Mutating a minibinder against a four helix bundle protein

The target is a four helix bundle protein from Anaerolineales.

Target sequence, possibly one domain of the protein: MDKKAFQNRTKQLALRIIKLAEALPPGRTGDIIGRQIVRSATSVGANYRAACRAKSPADFLNKLKIVEEEADETLYWLELIVEAELLSETRLSEIISETNEIVAMTVAAIKTQKRKQK

Starting minibinder sequence: MKELVRKVLNGDGKISKEELSKLSDEEKEKFQKRFEKLAKDFGGDFDDEDFITFLKYQVKNFYRYFKFNQ

Here is the predicted structure of the unmutated complex.
């Protein structure tokens, strides 16, 4: 059993987002969006790590809900960066795909967890 | 694919098994392979309903990405 595989996946996403934020054009828009996406992306990994240390099934579910919210917000900021042409599409395609997979898997896990607790 | 994405965007991300059946066999196999890998990394016991949920969110977000990267 490799409980660290998904934690590492979320950590690598956060590191890629940190590097991406440093590449945003300097100025008010780049600074604001950079702060927002770094906060949300790092929160994904931090909250998934907390979910792995949950003390109860209810705590685990609550942490996963936070992971889903922060991953979805990260995806939104990536969509804005693409639409506003702040970075090239080619640079963002893999990060968008990975973020989308994390959202989708987290949503599935939340539904599975709810079924087991009810 | 565009029709399926439109239906997901018009609802709260709800999509039926019949709507998912409109994906090509190649597309379904690709998403299933990714789901199996992610489920292994995540751990736990996932079933066909969980795969449908995963696929629904992949399709929903694919349309957003495709639209902005046109």
């Amino acid at each position: 059993m490799d409980k660290k595989a998904f934690q590492n996946r979320t950590k690598q996403l956060a590191l890629r987002i940190i590097k991406l934020a440093e590449a945003l054009p300097p100025g008010r828009t780049g600074d604001i969006i950079g702060r927002q996406i770094v906060r949300s992306a790092t929160s994904v990994g931090a909250n998934y790590r907390a979910a792995c240390r949950a003390k109860s099934p209810a705590d685990f579910l609550n942490k996963l809900k936070i992971v889903e919210e922060e991953a979805d917000e990260t995806l939104y900021w990536l969509e804005l960066i693409v639409e506003a042409e702040l970075l090239s599409e080619t640079r963002l395609s893999e990060i968008i795909s990975e973020t989308n997979e994390i959202v989708a898997m987290t949503v599935a896990a939340i539904k599975t967890q709810k079924r087991k607790q009810k | 694919m565009k029709e399926l994405v439109r239906k997901v965007l018009n609802g709260d991300g709800k999509i039926s098994k019949e709507e998912l059946s409109k994906l090509s066999d190649e597309e379904k196999e690709k998403f299933q392979k990714r789901f199996e890998k992610l489920a292994k990394d995540f751990g736990g016991d996932f079933d066909d309903e969980d795969f449908i949920t995963f696929l629904k969110y992949q399709v929903k977000n694919f349309y957003r990405y495709f639209k902005f990267n046109q």

All structures and outcomes here come from computer prediction, not from laboratory measurement.

The first round mutates the binder's glutamine 58 to glutamate, which is predicted to diminish binding. Gln58, in helix 4, hydrogen bonds to the target's Asn100 and rests against its Glu101. Glutamate has nearly the same shape, but it replaces a neutral amide with a negative charge beside an acidic target residue, so repulsion is a plausible cost. The mutant cannot be placed reliably on the target, leaving that explanation unchecked. The starting design remains the baseline, the best design so far and the one to which each new mutation is applied.

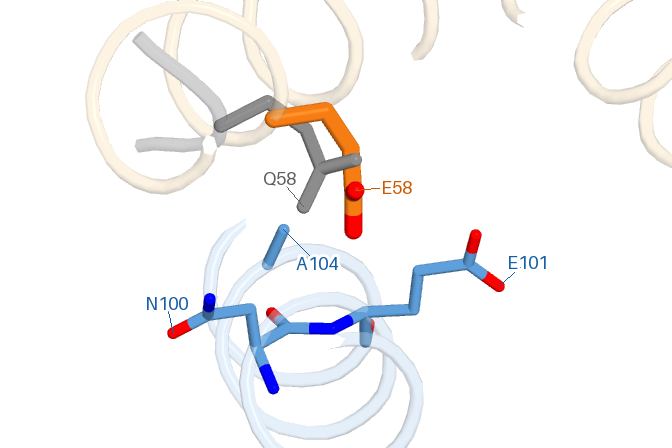
Glutamine 58 to glutamate near the target's Asn100, Glu101 and Ala104, with the old side chain in gray, the new one in orange and target residues in blue. Only one of the repeated predictions is pictured each time, with dashes for its possible hydrogen bonds; the text follows the consensus of the predictions, so the two can differ.

Round two changes phenylalanine 46 to tyrosine and phenylalanine 54 to leucine, and the pair gives a predicted loss. In the baseline, the binder's Phe46 reaches from a loop onto the target's Met105 and Ala109, while Phe54 in helix 4 covers the target's Ala104. Tyrosine brings a polar hydroxyl to this nonpolar surface, and leucine offers less area than an aromatic ring. Either could loosen the packing, but the mutations come together and yield no dependable model of the complex, so neither can be singled out. Both are dropped.

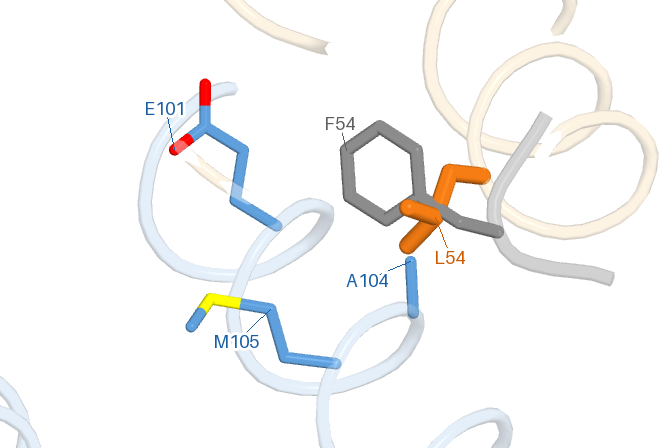
Phenylalanine 54 to leucine, with the target's Glu101, Ala104 and Met105.

In round three, aspartate 41 to asparagine is predicted to boost binding. Asp41, in helix 3 of the binder, lies against the target's Ala5 and Phe6 and forms a salt bridge with its Arg9. Asn41 keeps the contact with Ala5, gives up the salt bridge, and makes a hydrogen bond from its own backbone to that of the target's Lys3. The binder's Lys37 also no longer sits close to the like charge of Arg9. A small shift in how the helix settles may therefore outweigh the lost ion pair. Asn41 enters the baseline.

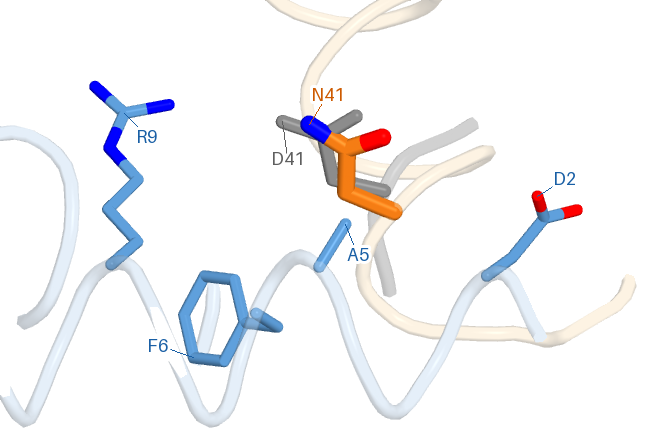
Aspartate 41 to asparagine, beside the target's Asp2, Ala5, Phe6 and Arg9.

Round four takes lysine 60 to methionine, for a predicted gain. Neither side chain at this helix 4 position touches the target consistently, and the differences appear elsewhere. The binder's Arg34 gains a salt bridge to the target's Glu98, and Asn41 now meets the target's Phe6, although Lys37 is again near the target's Arg9. Meanwhile the binder's Phe42, Phe46 and Thr53 lose their packing against the target's Leu64, Thr112 and Lys111, respectively. These mixed changes do not clearly explain the result, which may be an indirect effect on the binder's own structure. Met60 is carried forward.

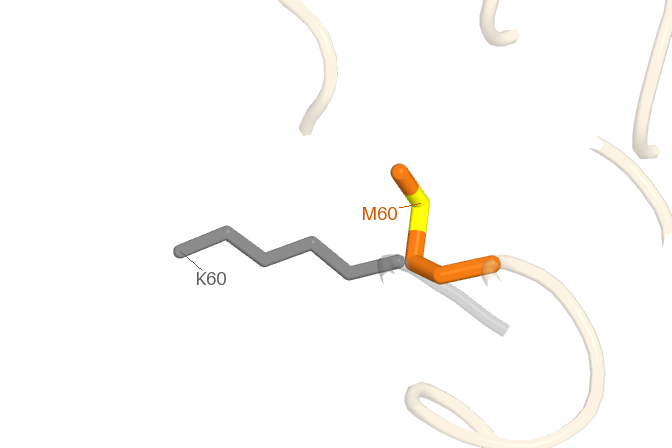
Lysine 60 to methionine, with no target residue near enough to be shown.

Tyrosine 65 to phenylalanine, in round five, is predicted to be helpful. In the current baseline, Tyr65 of helix 4 leans only on the target's Glu89. Phe65 retains that contact and also lies against the target's Ser93 and Ile96. The two side chains differ by a hydroxyl group, which is costly to bury without a hydrogen bonding partner. Removing it probably lets the ring settle more fully against nonpolar Ile96. The baseline now carries Asn41, Met60 and Phe65.

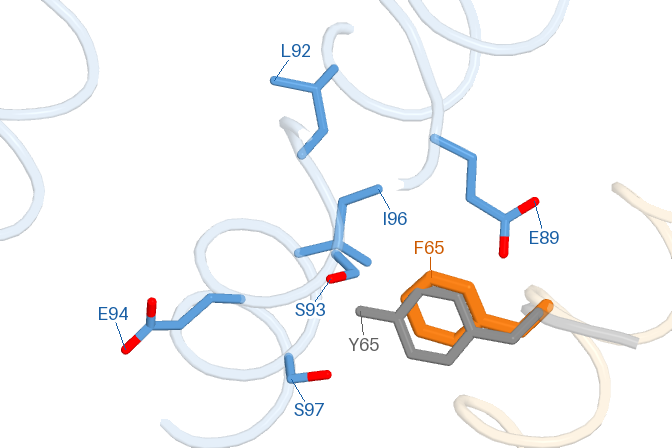
Tyrosine 65 to phenylalanine, among target residues including Glu89, Ser93 and Ile96.

Round six mutates aspartate 50 to methionine and brings a large predicted loss. Asp50, early in the binder's helix 4, touches the target's Ala108, hydrogen bonds to Thr112 and forms a salt bridge with Arg115. A short, negatively charged side chain suits both the threonine hydroxyl and the positive arginine. Methionine is uncharged and a poor hydrogen bond acceptor, which likely explains why no convincing bound arrangement emerges for this mutant. Asp50 stays.

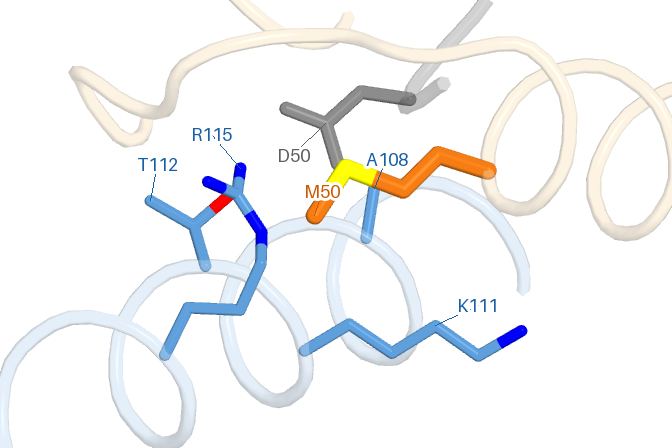
Aspartate 50 to methionine, with the target's Ala108, Lys111, Thr112 and Arg115.

Round seven combines phenylalanine 35 to tyrosine with asparagine 41 to arginine, and is predicted to diminish binding sharply. Both positions are in helix 3. Phe35 rests on the target's Met105, while Asn41 contacts the target's Ala5 and Phe6, its backbone now hydrogen bonded to that of Phe6. Arginine would put a positive charge near the target's Arg9, and tyrosine would add a hydroxyl near nonpolar Met105. The mutant's position on the target is uncertain, and either mutation or both could be responsible. Neither is kept.

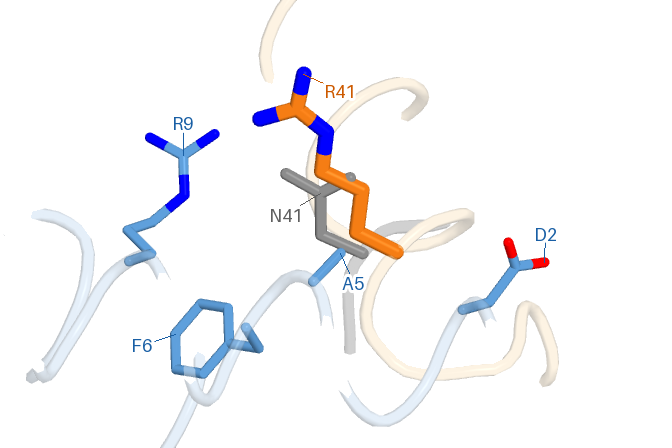
Asparagine 41 to arginine, overlaid on the baseline's pose beside the target's Asp2, Ala5, Phe6 and Arg9.

In round eight, arginine 34 to tyrosine is predicted to be very harmful. The binder's Arg34, in helix 3, sits near the like charge of the target's Arg9, but it also forms salt bridges with the target's Glu98 and Glu101 and lies along the latter. Tyrosine would remove the repulsion and the attractions together, and the mutant finds no well-defined place on the target. The pairing with the glutamates appears to be worth much more than the nearness of Arg9 costs. The baseline keeps Arg34.

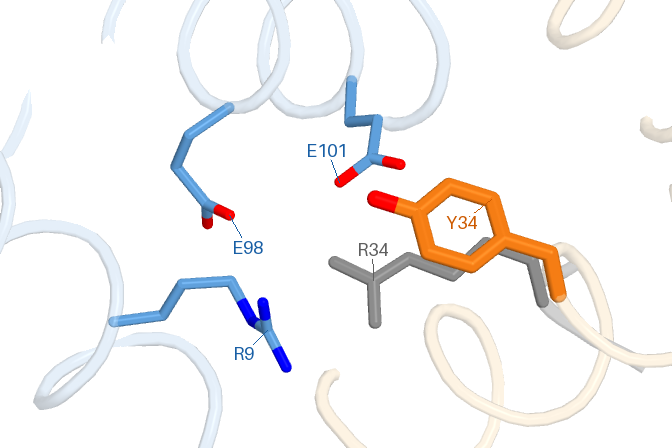
Arginine 34 to tyrosine, overlaid on the baseline's pose with the target's Arg9, Glu98 and Glu101.

Round nine repeats glutamine 58 to glutamate on the present baseline, where it is predicted to be harmless, with no real change in binding. The hydrogen bond from Gln58 to the target's Asn100 disappears, and Glu58 lies near the negative charge of the target's Glu101. These contacts look unfavorable and do not explain the neutral result. Since the same mutation gave a predicted loss in round one, the mutations adopted since then may help the interface tolerate it. With no advantage to the change, Gln58 is retained.

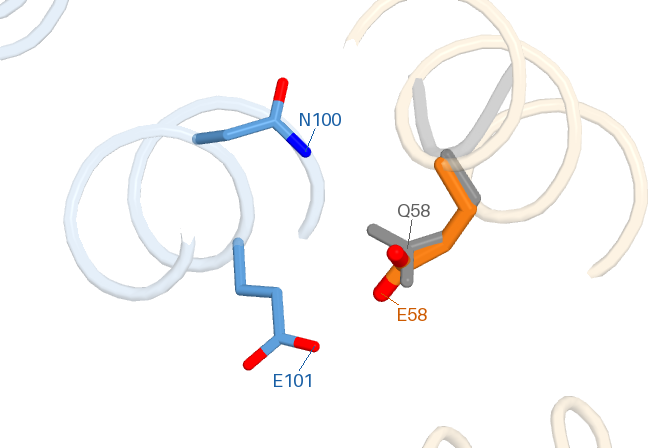
Glutamine 58 to glutamate, next to the target's Asn100 and Glu101.

Phenylalanine 54 to tryptophan, in round ten, produces a large predicted loss. The binder's Phe54 now lies against the target's Met105, in the middle of the interface, where the binder's Phe35 and Phe42 also gather. The larger double ring of tryptophan may not fit this space, although there is no trustworthy model of the mutant complex to show a clash. Leucine here was also part of a predicted loss, which is consistent with a preference for phenylalanine's size and shape without establishing it. Phe54 remains.

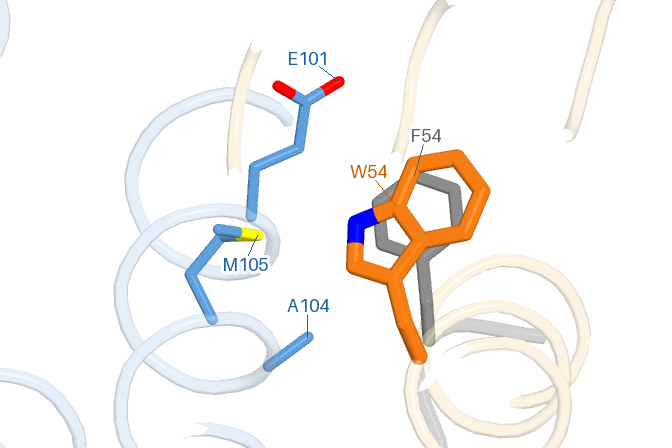
Phenylalanine 54 to tryptophan, with the target's Glu101, Ala104 and Met105.

Round eleven changes glutamine 58 to leucine and phenylalanine 68 to valine, together predicted to diminish binding greatly. Leucine cannot reproduce the side-chain hydrogen bonding of Gln58, whose partner is the target's Asn100. Phe68, near the end of helix 4, spreads across the target's Glu79, Val82, Glu83, Glu89 and Ile96, a patch that valine is probably too short to cover. Valine is also less favorable in a helix. The mutant has no reliable bound structure, the contributions of the two mutations cannot be separated, and both are discarded.

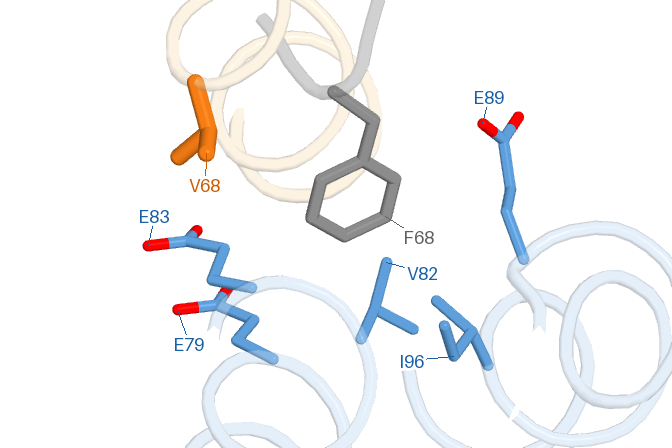
Phenylalanine 68 to valine, overlaid on the baseline's pose among the target's Glu79, Val82, Glu83, Glu89 and Ile96.

Round twelve mutates phenylalanine 68 to leucine alone, and this is predicted to be harmful. Leu68 still reaches the target's Val82 and Glu83 but loses touch with Glu79, Glu89 and Ile96. Nonpolar character alone seems insufficient here. A broad, flat ring can span both the hydrophobic residues and the carbon stems of the surrounding glutamates, whereas leucine covers only part of that surface. The baseline holds on to Phe68.

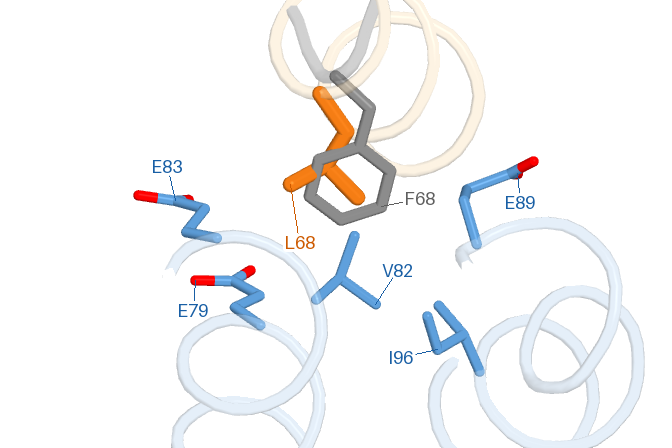
Phenylalanine 68 to leucine, among the target's Glu79, Val82, Glu83, Glu89 and Ile96.

In round thirteen, phenylalanine 42 to alanine leads to a severe predicted loss. From helix 3, Phe42 fits among the target's Phe6, Tyr48, Met105 and Ala109, which come from distant parts of the sequence to form one hydrophobic pocket. Alanine leaves only a methyl group where the ring was. The pocket would presumably go unfilled, and the prediction no longer settles on a clear binding position. Phe42 is kept.

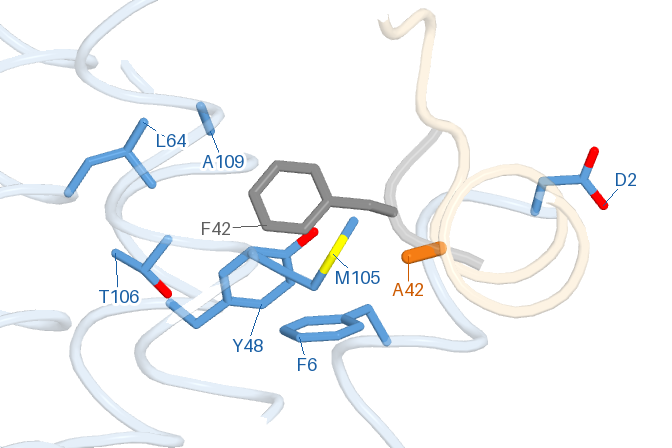
Phenylalanine 42 to alanine, overlaid on the baseline's pose with target residues including Phe6, Tyr48, Met105 and Ala109.

Round fourteen pairs asparagine 41 to glutamate with threonine 53 to isoleucine, and is predicted to boost binding. Glu41 stays against the target's Ala5 and Phe6, loses the backbone hydrogen bond, and forms a salt bridge with the target's Arg9. In helix 4, Ile53 keeps threonine's contacts with the target's Val107 and Ala108 and exchanges a hydrogen bond to Lys111 for packing against it. Nearby, the binder's Phe54 gains contact with the target's Glu101 and Tyr57 with its Asn100, while Gln58 moves its hydrogen bond from Asn100 to Glu101.

Isoleucine plausibly suits the nonpolar valine and alanine better than threonine does. Glutamate, being longer than the original aspartate, may reach Arg9 with less strain, which would fit the earlier predicted gain from replacing Asp41. Neither mutation is tested alone, so the credit belongs to the pair, and both join the baseline.

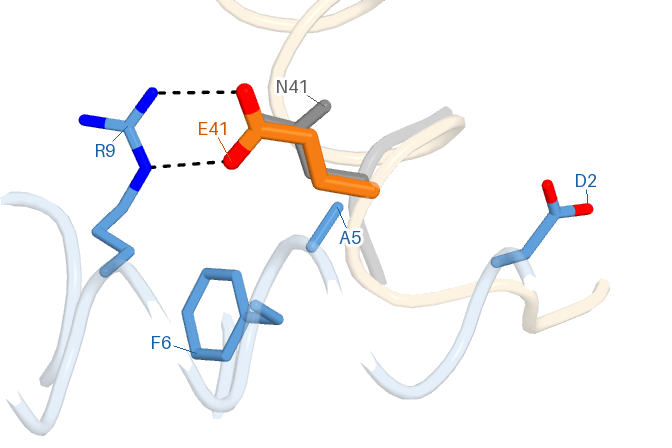
Asparagine 41 to glutamate, beside the target's Asp2, Ala5, Phe6 and Arg9.

Glycine 44 to leucine, in round fifteen, is predicted to be harmless but no help. Gly44 sits in a binder loop and makes no lasting contact with the target. Leu44 reaches the target's Phe60 and Ala109, and the binder's Phe42 regains contact with the target's Leu64. The added packing may be offset by the loss of glycine, which allows loop conformations that other residues adopt poorly. The baseline keeps Gly44.

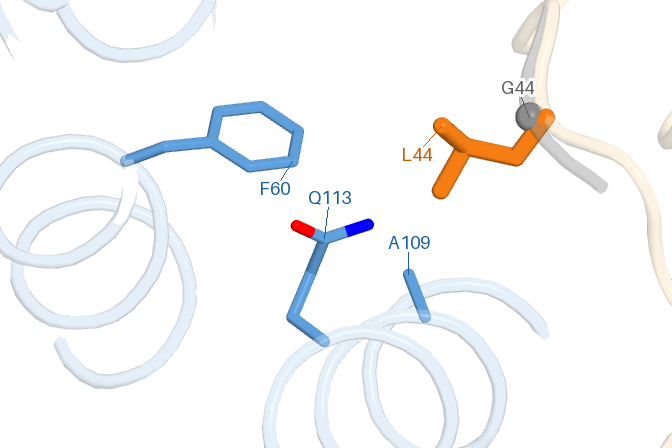
Glycine 44 to leucine, with the target's Phe60, Ala109 and Gln113.

Round sixteen takes lysine 7 to arginine and leaves predicted binding essentially unchanged. This position is in the binder's helix 1, where neither side chain engages the target in any sustained way. Exchanging one long, positive residue for another outside the interface would be expected to matter little. The mutation is not adopted.

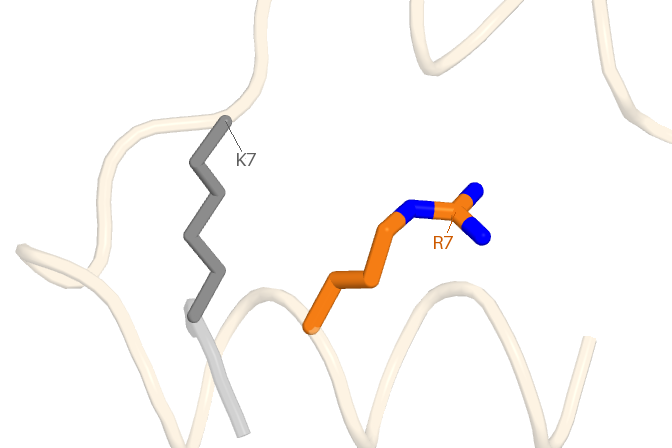
Lysine 7 to arginine, with no target residue close enough to appear.

The best design overall is the baseline set in round fourteen, a large predicted gain over the start with a confidently modelled interface. Its net mutations are aspartate 41 to glutamate, threonine 53 to isoleucine, lysine 60 to methionine and tyrosine 65 to phenylalanine.

Final minibinder sequence: MKELVRKVLNGDGKISKEELSKLSDEEKEKFQKRFEKLAKEFGGDFDDEDFIIFLKYQVMNFYRFFKFNQ

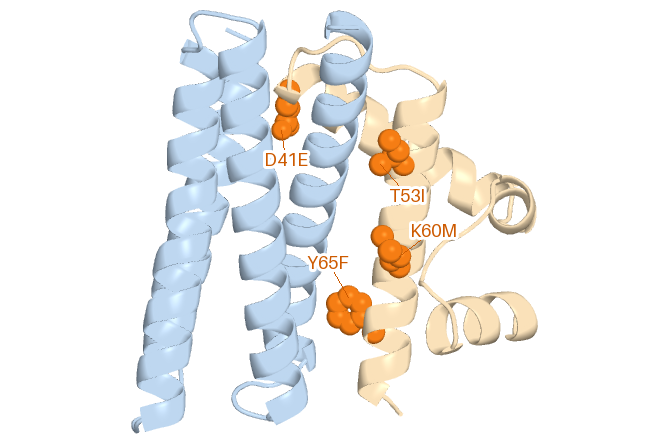
The whole final complex, with the target in pale blue, the binder in pale orange and the side chains that differ from the start as orange spheres.

Against this target, the predictions favor a hydrophobic center supplied by the binder's helices 3 and 4 and the loop between them. Phe42 fills the pocket at the target's Phe6, Tyr48, Met105 and Ala109, while the binder's Phe35, Leu38, Phe46 and Phe54 surround Met105. Farther along helix 4, phenylalanines at 65 and 68 are favored for the patch around the target's Ile96. At the edges, the predictions favor complementary charges, with Arg34 facing the target's Glu98 and Glu101, and Asp50 facing its Arg115 and neighboring Thr112. Glu41 by the target's Arg9 and Ile53 on its Val107 and Ala108 are favored as a pair, and Met60 is favored despite having no steady contact of its own.

The predictions argue against shrinking the rings at binder positions 42 and 68, enlarging the one at 54, keeping a hydroxyl on the one at 65, or trading the charges at 34 and 50 for bulky uncharged side chains. At position 58, beside the target's Glu101, they make neutral glutamine a safer choice than glutamate, which is at best tolerated.